# Shaping a Minibinder Against CheW

An arginine projects from a strand of the bacterial chemotaxis protein CheW, forming a positively charged patch with basic residues in nearby loops. A helical minibinder of 90 residues is modelled across this patch and the adjoining strands.

Target sequence: MSKYTVFTIAGEEFGIELGRVVEVMRPQKATPLPKVPYFVDGVINLRGTIIPVMDLRKRLNVKPSSRKERIIVTKMHGEKMGILVDSVTEIIDIDDSQIAPSPSIFKGLKPEYMSGIGKVKKRLIVILSLDNLLTSEEMIMLDERKEELSPEDLS

Starting binder sequence: SYLDELGLSDETRQKLEGIMREAAIRLYKEGKTREKTVRKTFKEVVKQLRPVAKKAGSDALDNLTPEQEHDLFQDFLEALVNASVEIENQ

The two are predicted to dock like this:
Amino acid sequence: MSKYTVFTIAGEEFGIELGRVVEVMRPQKATPLPKVPYFVDGVINLRGTIIPVMDLRKRLNVKPSSRKERIIVTKMHGEKMGILVDSVTEIIDIDDSQIAPSPSIFKGLKPEYMSGIGKVKKRLIVILSLDNLLTSEEMIMLDERKEELSPEDLS
Amino acid sequence: SYLDELGLSDETRQKLEGIMREAAIRLYKEGKTREKTVRKTFKEVVKQLRPVAKKAGSDALDNLTPEQEHDLFQDFLEALVNASVEIENQ
């Protein structure tokens, strides 16, 4: 039995393990970075730490559907990464027996982006594979681009 | 947070946020984190926030529109997740 933070994208429910969450915050305007994937909005300064922010709606090729967006700061590839989502809804316990293997494609997601599908009563909750949302090469590129900035440049 | 939009002093805003954080901690420790249960507690929390805001000269919490209630509830959900992370890291 593991705890999951549930959030929404385009009316669909997603989950990430609570142990991968650093904090939830209101959106901040990201400072754009050159030569980064299109779904990366840029970086924010979180109490002196420069953190990249990925717009998960762009990553999943869907449109935003809420004006009360939230950034979930996560642990991804051993680093902090913000993901911008439509809303956060609850924390639930999902037992391993409630998690089915992901199908070949589910709700437009390739199977590598999902670690499973949580079946909670009549709800299907897509469990994201956080570390597969970016390749190691993309994460290295983001680290290099953000190191070209200082927190002073973002304040 | 939606509380930042109410024009309250930093002292008052921190007090309201503290009330929400304490309620969120109790919910998490009691395993009461499903949306329906969290929303029931949120309605009770608003009753606690209202007199604090009124003492500071604001009646913004007296007659929340559905949109404003949704905004404040999202602040409470944020507090729940953040309390959850804090407790799990202890």
């Amino acid at each position: 039995m593991s705890k999951y933070t549930v959030f929404t994208i385009a009316g669909e429910e997603f989950g990430i393990e609570l142990g991968r969450v650093v904090e939830v915050m209101r959106p901040q305007k990201a400072t754009p970075l050159p030569k980064v994937p299109y779904f990366v909005d840029g970086v924010i300064n979180l109490r002196g730490t420069i953190i990249p922010v990925m717009d998960l709606r762009k990553r999943l090729n869907v449109k935003p559907s809420s004006r009360k967006e939230r950034i979930i700061v996560t642990k991804m590839h051993g680093e902090k990464m913000g993901i911008l989502v439509d809303s956060v809804t609850e924390i639930i316990d999902i037992d391993d027996s409630q998690i089915a293997p992901s199908p070949s494609i589910f709700k437009g997601l390739k199977p590598e982006y999902m670690s499973g599908i949580g079946k909670v009563k009549k709800r299907l909750i897509v469990i994201l594979s956080l570390d597969n949302l970016l390749t190691s090469e993309e994460m290295i590129m983001l680290d290099e681009r953000k190191e070209e900035l200082s927190p002073e440049d973002l304040s | 947070s939606y509380l930042d939009e109410l024009g309250l002093s930093d002292e008052t805003r921190q007090k309201l946020e503290g009330i929400m954080r304490e309620a969120a901690i109790r919910l998490y420790k009691e395993g009461k984190t499903r949306e329906k249960t969290v929303r029931k507690t949120f309605k009770e929390v608003v009753k606690q926030l209202r007199p604090v805001a009124k003492k500071a000269g604001s009646d913004a919490l007296d007659n929340l529109t559905p949109e404003q209630e949704h905004d404040l509830f999202q602040d409470f959900l944020e507090a729940l997740v953040n309390a959850s992370v804090e407790i799990e890291n202890q």

The structures and binding effects described here, however plausible, are computed rather than measured. Each trial alters the working design, the best so far, and its substitutions carry forward only if they improve on it. Residues belong to the binder unless marked as CheW's.

## The basic patch and the end of helix 4

Trial 1 combines Tyr2→Phe, Asp71→Glu and Ser84→Ala. Tyr2, in helix 1, grazes CheW Arg26. In helix 4, Asp71 forms a salt bridge with CheW Lys68, and Ser84 rests on CheW Leu18. The predicted effect on binding is favorable, and all three substitutions are kept.

Phe2 and Ala84 retain the old contacts, while Glu71 only brushes CheW Arg70. CheW Arg26 gains a salt bridge with Asp75 and loses a backbone hydrogen bond with Ser1. Alanine may suit both the helix and the nonpolar leucine, but its contribution is not isolated.

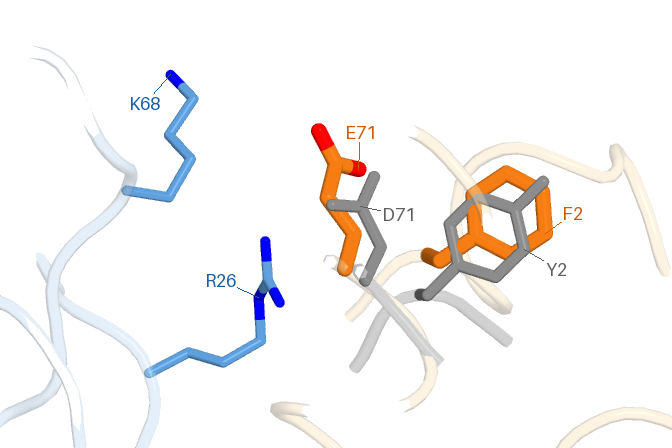
Asp71→Glu and Tyr2→Phe, with old side chains gray, new ones orange, and CheW Arg26 and Lys68 blue. These views use one predicted model apiece and draw its polar contacts as dashes; only those that persist from model to model count as bonds in the text.

Trial 2 pairs Asn82→Leu with Ala84→Pro. Asn82 lies against CheW Glu23 and hydrogen-bonds to the backbone of CheW Val24, while Ala84 touches CheW Leu18. This set is predicted to underperform the working design by far, and no reliable complex emerges. Leucine cannot make asparagine's side-chain hydrogen bond, and proline probably distorts the helix.

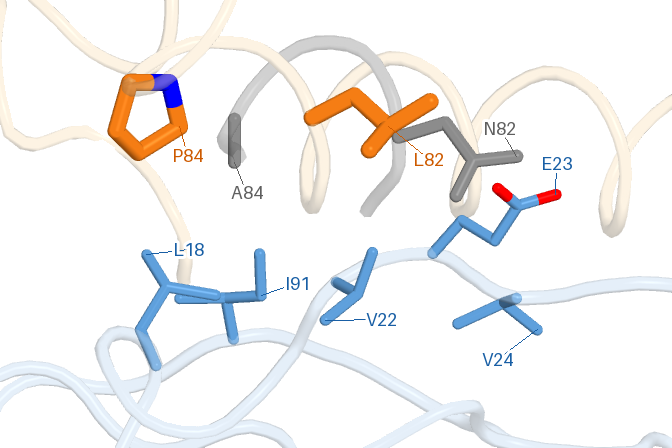
Asn82→Leu and Ala84→Pro near CheW Leu18, Glu23 and Val24.

Trial 3 makes Glu35→Leu, in helix 3 against the like-charged CheW Glu90, and Ala84→Val, beside CheW Leu18. The binder ends up binding far worse in the prediction, with no dependable placement. Branched valine may fit the helix poorly, or Glu35 may be more useful than its charge suggests.

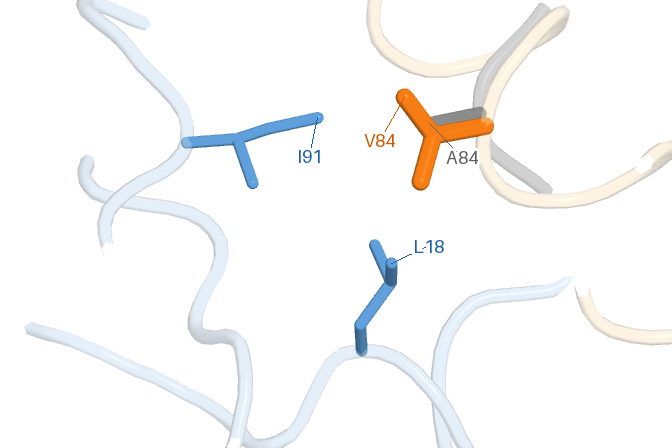
Ala84→Val near CheW Leu18 and Ile91.

Trial 4 revisits those contacts with Glu35→Lys and Ala84→Pro, adding Val85→Phe where valine meets CheW Val21 and Val22. This binder is expected to bind far more weakly than the working design, and its position is uncertain. Proline or the bulky ring could outweigh any attraction between lysine and CheW Glu90.

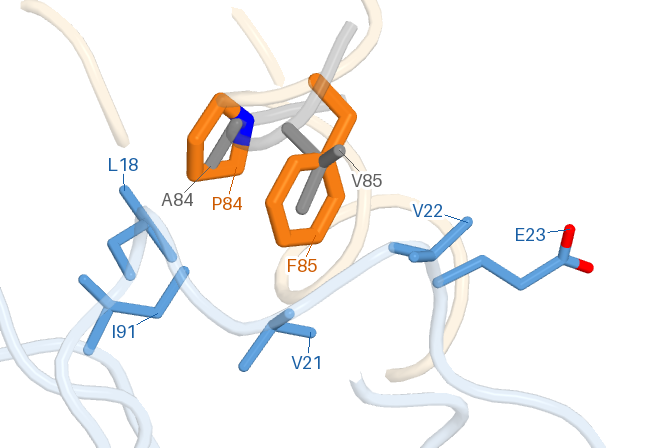
Val85→Phe and Ala84→Pro near CheW Leu18, Val21 and Val22.

## The amino terminus

Trial 5 introduces Ser1→Arg and Phe2→Met. Ser1 leans on CheW Arg26, which Phe2 just reaches. Predicted binding resembles that of the working design, so neither substitution is kept. Both new residues skim CheW Arg26, and Glu71 gains a salt bridge to it. These terminal side chains seem to contribute little.

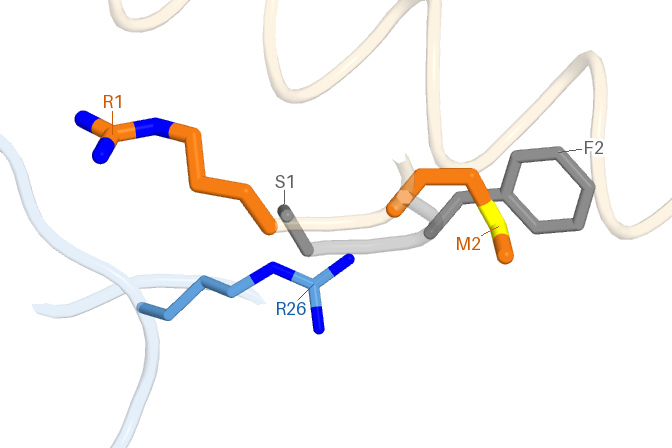
Ser1→Arg and Phe2→Met beside CheW Arg26.

## Across CheW's strands

Trial 6 alters helix 4 with Leu77→Phe, Glu78→His and Val85→Leu. Leu77 contacts CheW Thr89, and Val85 contacts CheW Val21 and Val22. Glu78 covers CheW Val24 and Met25 while pairing with CheW Arg70. With these substitutions, predicted binding is greatly reduced, and no trustworthy arrangement is found. Losing the acid and crowding the interface are both plausible causes.

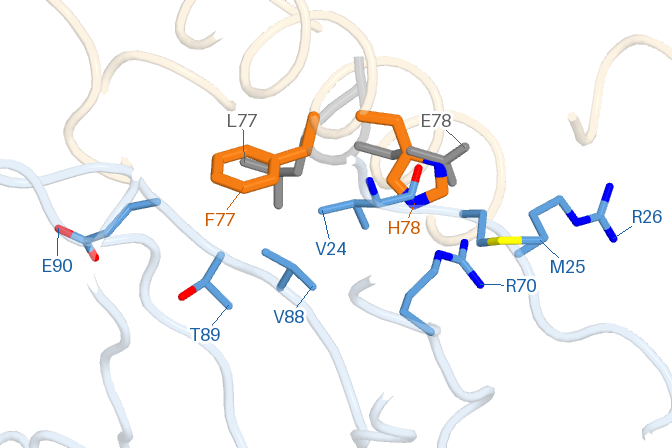
Glu78→His and Leu77→Phe near CheW Val24, Met25, Arg70 and Thr89.

Trial 7 combines Arg34→Lys, Gln74→Asp and Asp75→Leu. Arg34, in a loop, pairs with CheW Glu90 and touches CheW Ile92, but sits near the positive CheW Lys121 and Arg123. Gln74 hydrogen-bonds to the backbone of CheW Val88, and Asp75 bridges CheW Arg26 and Arg70. The computed effect on binding is severely detrimental, leaving no credible complex. Lysine preserves the charge at 34, so the polar contacts of helix 4 may be the greater loss.

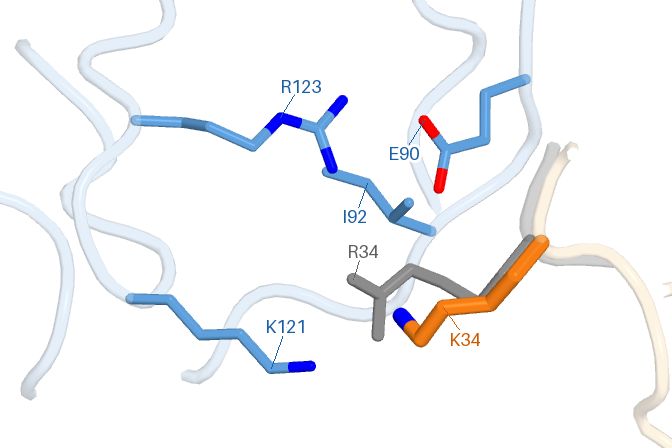
Arg34→Lys near CheW Glu90, Ile92, Lys121 and Arg123.

Trial 8 reverses that loop charge with Arg34→Glu and shortens the residue on CheW Thr89 with Leu77→Val. This set is predicted to outperform the working design, and both substitutions are kept.

Glu34 only grazes CheW Glu90, Ile91 and Ile92, while Val77 fits against CheW Val88 and Thr89. Glu5 gains a salt bridge with CheW Lys68. Glu35 now touches CheW Thr89 but nears the like-charged CheW Glu13, and Val85 leaves CheW Val22. Relief of repulsion from CheW Lys121 and Arg123, a better fit at 77, or both may repay the loss of Arg34's salt bridge.

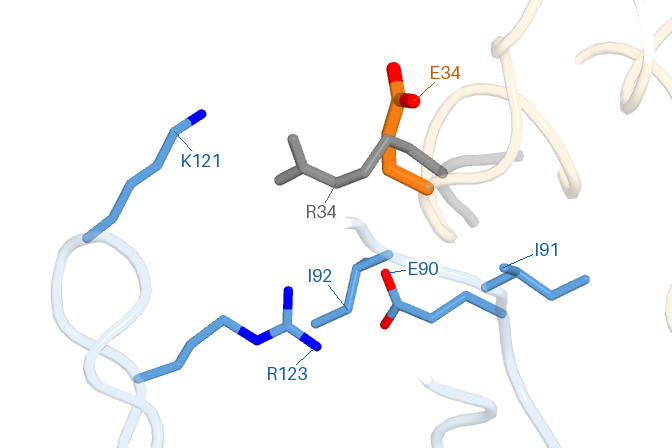
Arg34→Glu near CheW Glu90, Ile92, Lys121 and Arg123.

## Helix 2 and CheW's basic loop

Trial 9 makes Tyr28→His, Glu35→Ala and Glu71→Asp. Tyr28, in helix 2, spans CheW Lys3, Leu18 and Ile91. Glu35 touches CheW Thr89 and Glu90, and Glu71 now lies along CheW Lys68 and pairs with CheW Arg70. The modelled binder ends up binding worse.

His28 reaches only CheW Lys3, Ala35 loses CheW Thr89, and the Glu5 bridge disappears. Asp71 keeps its partners and adds a bridge to CheW Arg26, so reduced packing seems the likelier cause.

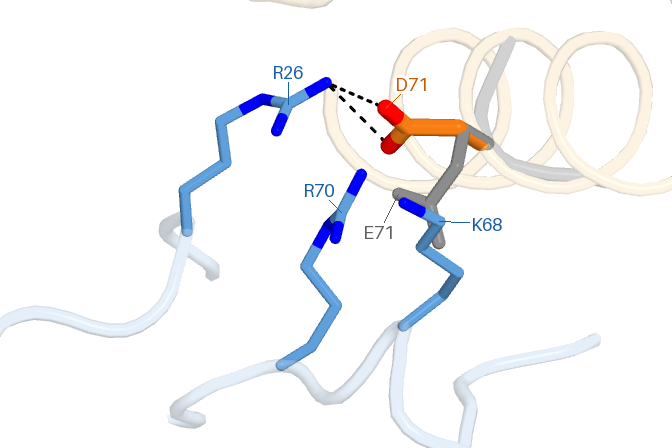
Glu71→Asp among CheW Arg26, Lys68 and Arg70.

Trial 10 repeats Tyr28→His alongside Glu34→Arg, at the lightly touching loop position, and Glu67→Asp, where helix 4 forms a salt bridge with CheW Arg67. This binder is predicted to bind far more weakly than the working design. His28 again meets only CheW Lys3, Arg34 does not recover its old salt bridge, and Asp67 scarcely reaches its partner. Shorter reach at 28 and 67 may compound the return of positive charge at 34.

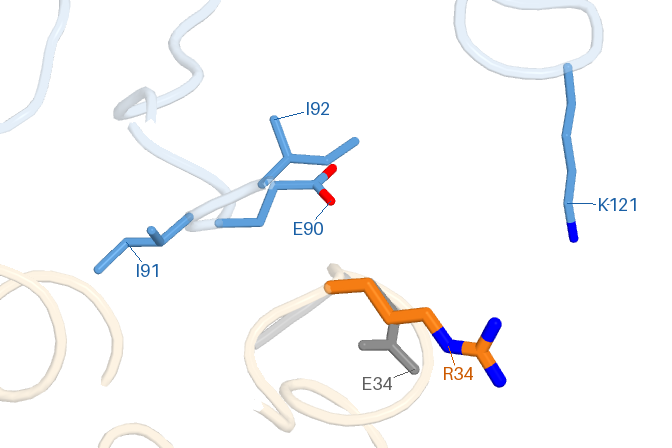
Glu34→Arg near CheW Glu90, Ile91 and Lys121.

Trial 11 changes the same partner of CheW Arg67 with Glu67→His and adds Glu88→Gly, where helix 4 brushes CheW Lys3 and Leu18. Computed binding trails that of the working design. Neither new residue holds a lasting contact, and the Glu5 bridge is lost. Missing charge pairs could explain this, as could glycine loosening the helix.

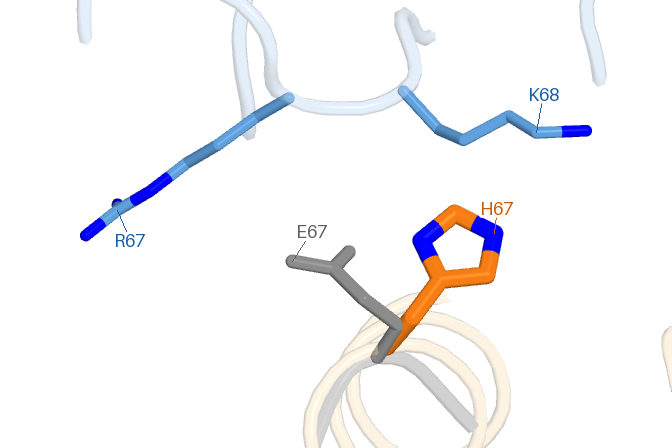
Glu67→His beside CheW Arg67 and Lys68.

Trial 12 combines Tyr28→Asp, Glu71→Gln and Gln74→Thr. These replace the ring on CheW Leu18 and Ile91, an acid paired with CheW Arg70, and the amide bonded to CheW Val88. With them applied, expected binding is sharply reduced, and the binder cannot be placed reliably. Aspartate probably suits the nonpolar patch poorly, while the others sacrifice charge and reach.

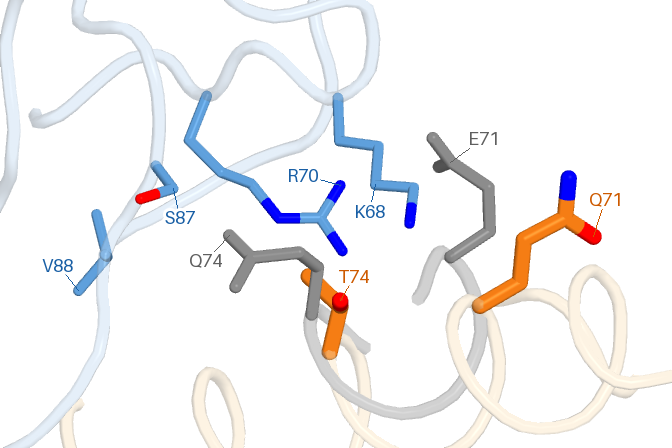
Gln74→Thr and Glu71→Gln near CheW Lys68, Arg70, Ser87 and Val88.

Trial 13 makes Ser1→Asp, Tyr28→Ala and Glu78→Tyr. Ser1 grazes CheW Arg26, Tyr28 covers the patch around CheW Leu18, and Glu78 pairs with CheW Arg70. The predicted effect on binding is strongly detrimental.

The binder shifts, Ala28 loses contact, Tyr78 packs without a salt bridge, and Thr33 loses its hydrogen bonds to CheW Ile91. Asp1 bridges CheW Arg26, Lys68 and Arg70, but new charge pairs apparently cannot replace what is lost.

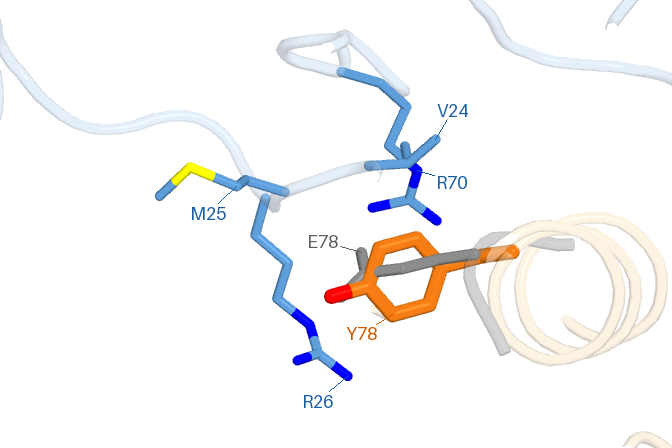
Glu78→Tyr near CheW Val24, Met25 and Arg70.

## Helix 4 and CheW's exposed backbone

Trial 14 pairs His70→Asp with Val77→Met. His70 hydrogen-bonds to CheW Arg67, and Val77 rests on CheW Val88 and Thr89. The set matches the working design in predicted binding and is not kept. Met77 extends to CheW Glu90, but Asp70 holds no stable contact, Val81 leaves CheW Thr5, and the Glu5 bridge goes. Gains and losses may cancel.

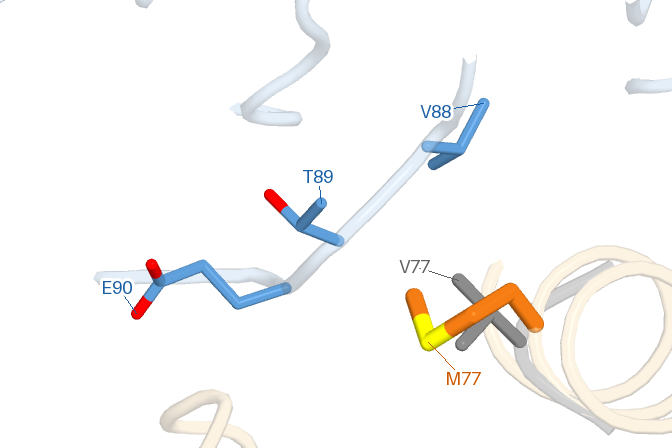
Val77→Met against CheW Val88, Thr89 and Glu90.

Trial 15 introduces Thr33→Ser and Gln74→Ile. Thr33, in the loop, bonds to the backbone of CheW Ile91 through both its own backbone and its hydroxyl. Gln74 bonds to CheW Val88 and touches CheW Arg70 and Ser87. By prediction, the binder ends up binding far worse.

Ser33 keeps its packing and backbone pairing but loses the hydroxyl bond, Ile74 touches only CheW Arg70, and His70 loses its hydrogen bond. Side-chain bonds to CheW's backbone appear important, though neither substitution is tested alone.

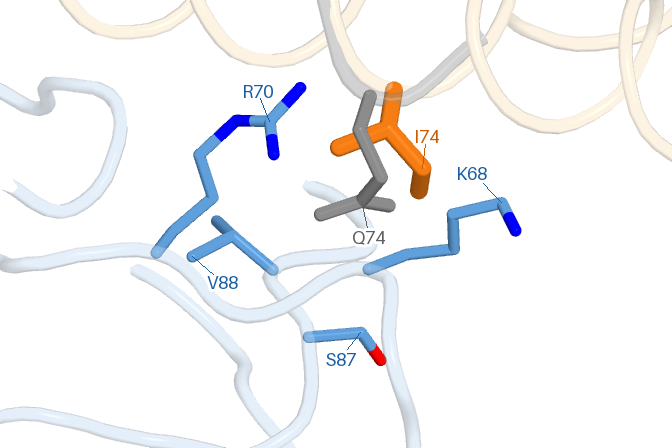
Gln74→Ile near CheW Arg70, Ser87 and Val88.

Trial 16 makes Glu71→Gln, against CheW Lys68 and Arg70, and Asn82→His, against CheW Glu23 and Val24. This binder is computed to bind far more weakly than the working design.

Gln71 trades its salt bridge for a hydrogen bond and leaves CheW Lys68. His82 preserves asparagine's contacts, yet Tyr28, Glu78 and Val81 lose packing against CheW Leu18, Met25 and Thr5, respectively. Lost charge and a looser fit may contribute, though the contacts do not fully explain so large a drop.

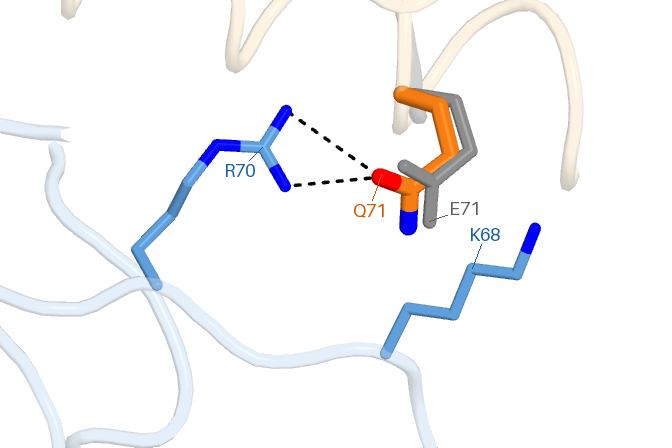
Glu71→Gln beside CheW Lys68 and Arg70.

## The whole interface

The best design comes from trial 8 and carries Tyr2→Phe, Arg34→Glu, Asp71→Glu, Leu77→Val and Ser84→Ala. It is predicted to bind far better than the start, with a confidently modelled interface.

Final sequence: SFLDELGLSDETRQKLEGIMREAAIRLYKEGKTEEKTVRKTFKEVVKQLRPVAKKAGSDALDNLTPEQEHELFQDFVEALVNAAVEIENQ

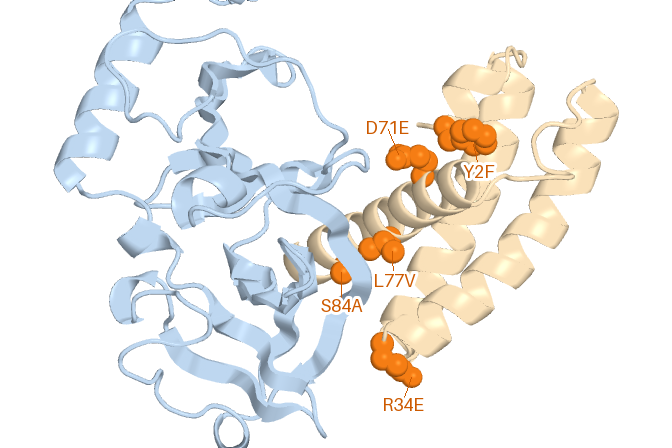
The final complex, with CheW pale blue, the binder pale orange, and side chains that differ from the start as orange spheres.

Because every trial changes several residues, preferences at single positions remain inferences. The predictions favor an acidic helix 4, with Glu67 facing CheW Arg67, and Glu71, Asp75 and Glu78 surrounding CheW Arg70. They favor Thr33, Gln74 and Asn82 for hydrogen bonds to CheW's backbone, Tyr28 for its reach across CheW Leu18 and Ile91, and compact nonpolar residues at 81, 84 and 85. Position 77 accommodates valine or methionine, glutamates at 34 and 35 accompany the best result, and the amino terminus appears tolerant.

The predictions disfavor sets that shrink Tyr28, remove the acids facing the basic patch, replace the backbone-binding side chains, or put proline or extra bulk at 84 and extra bulk at 85.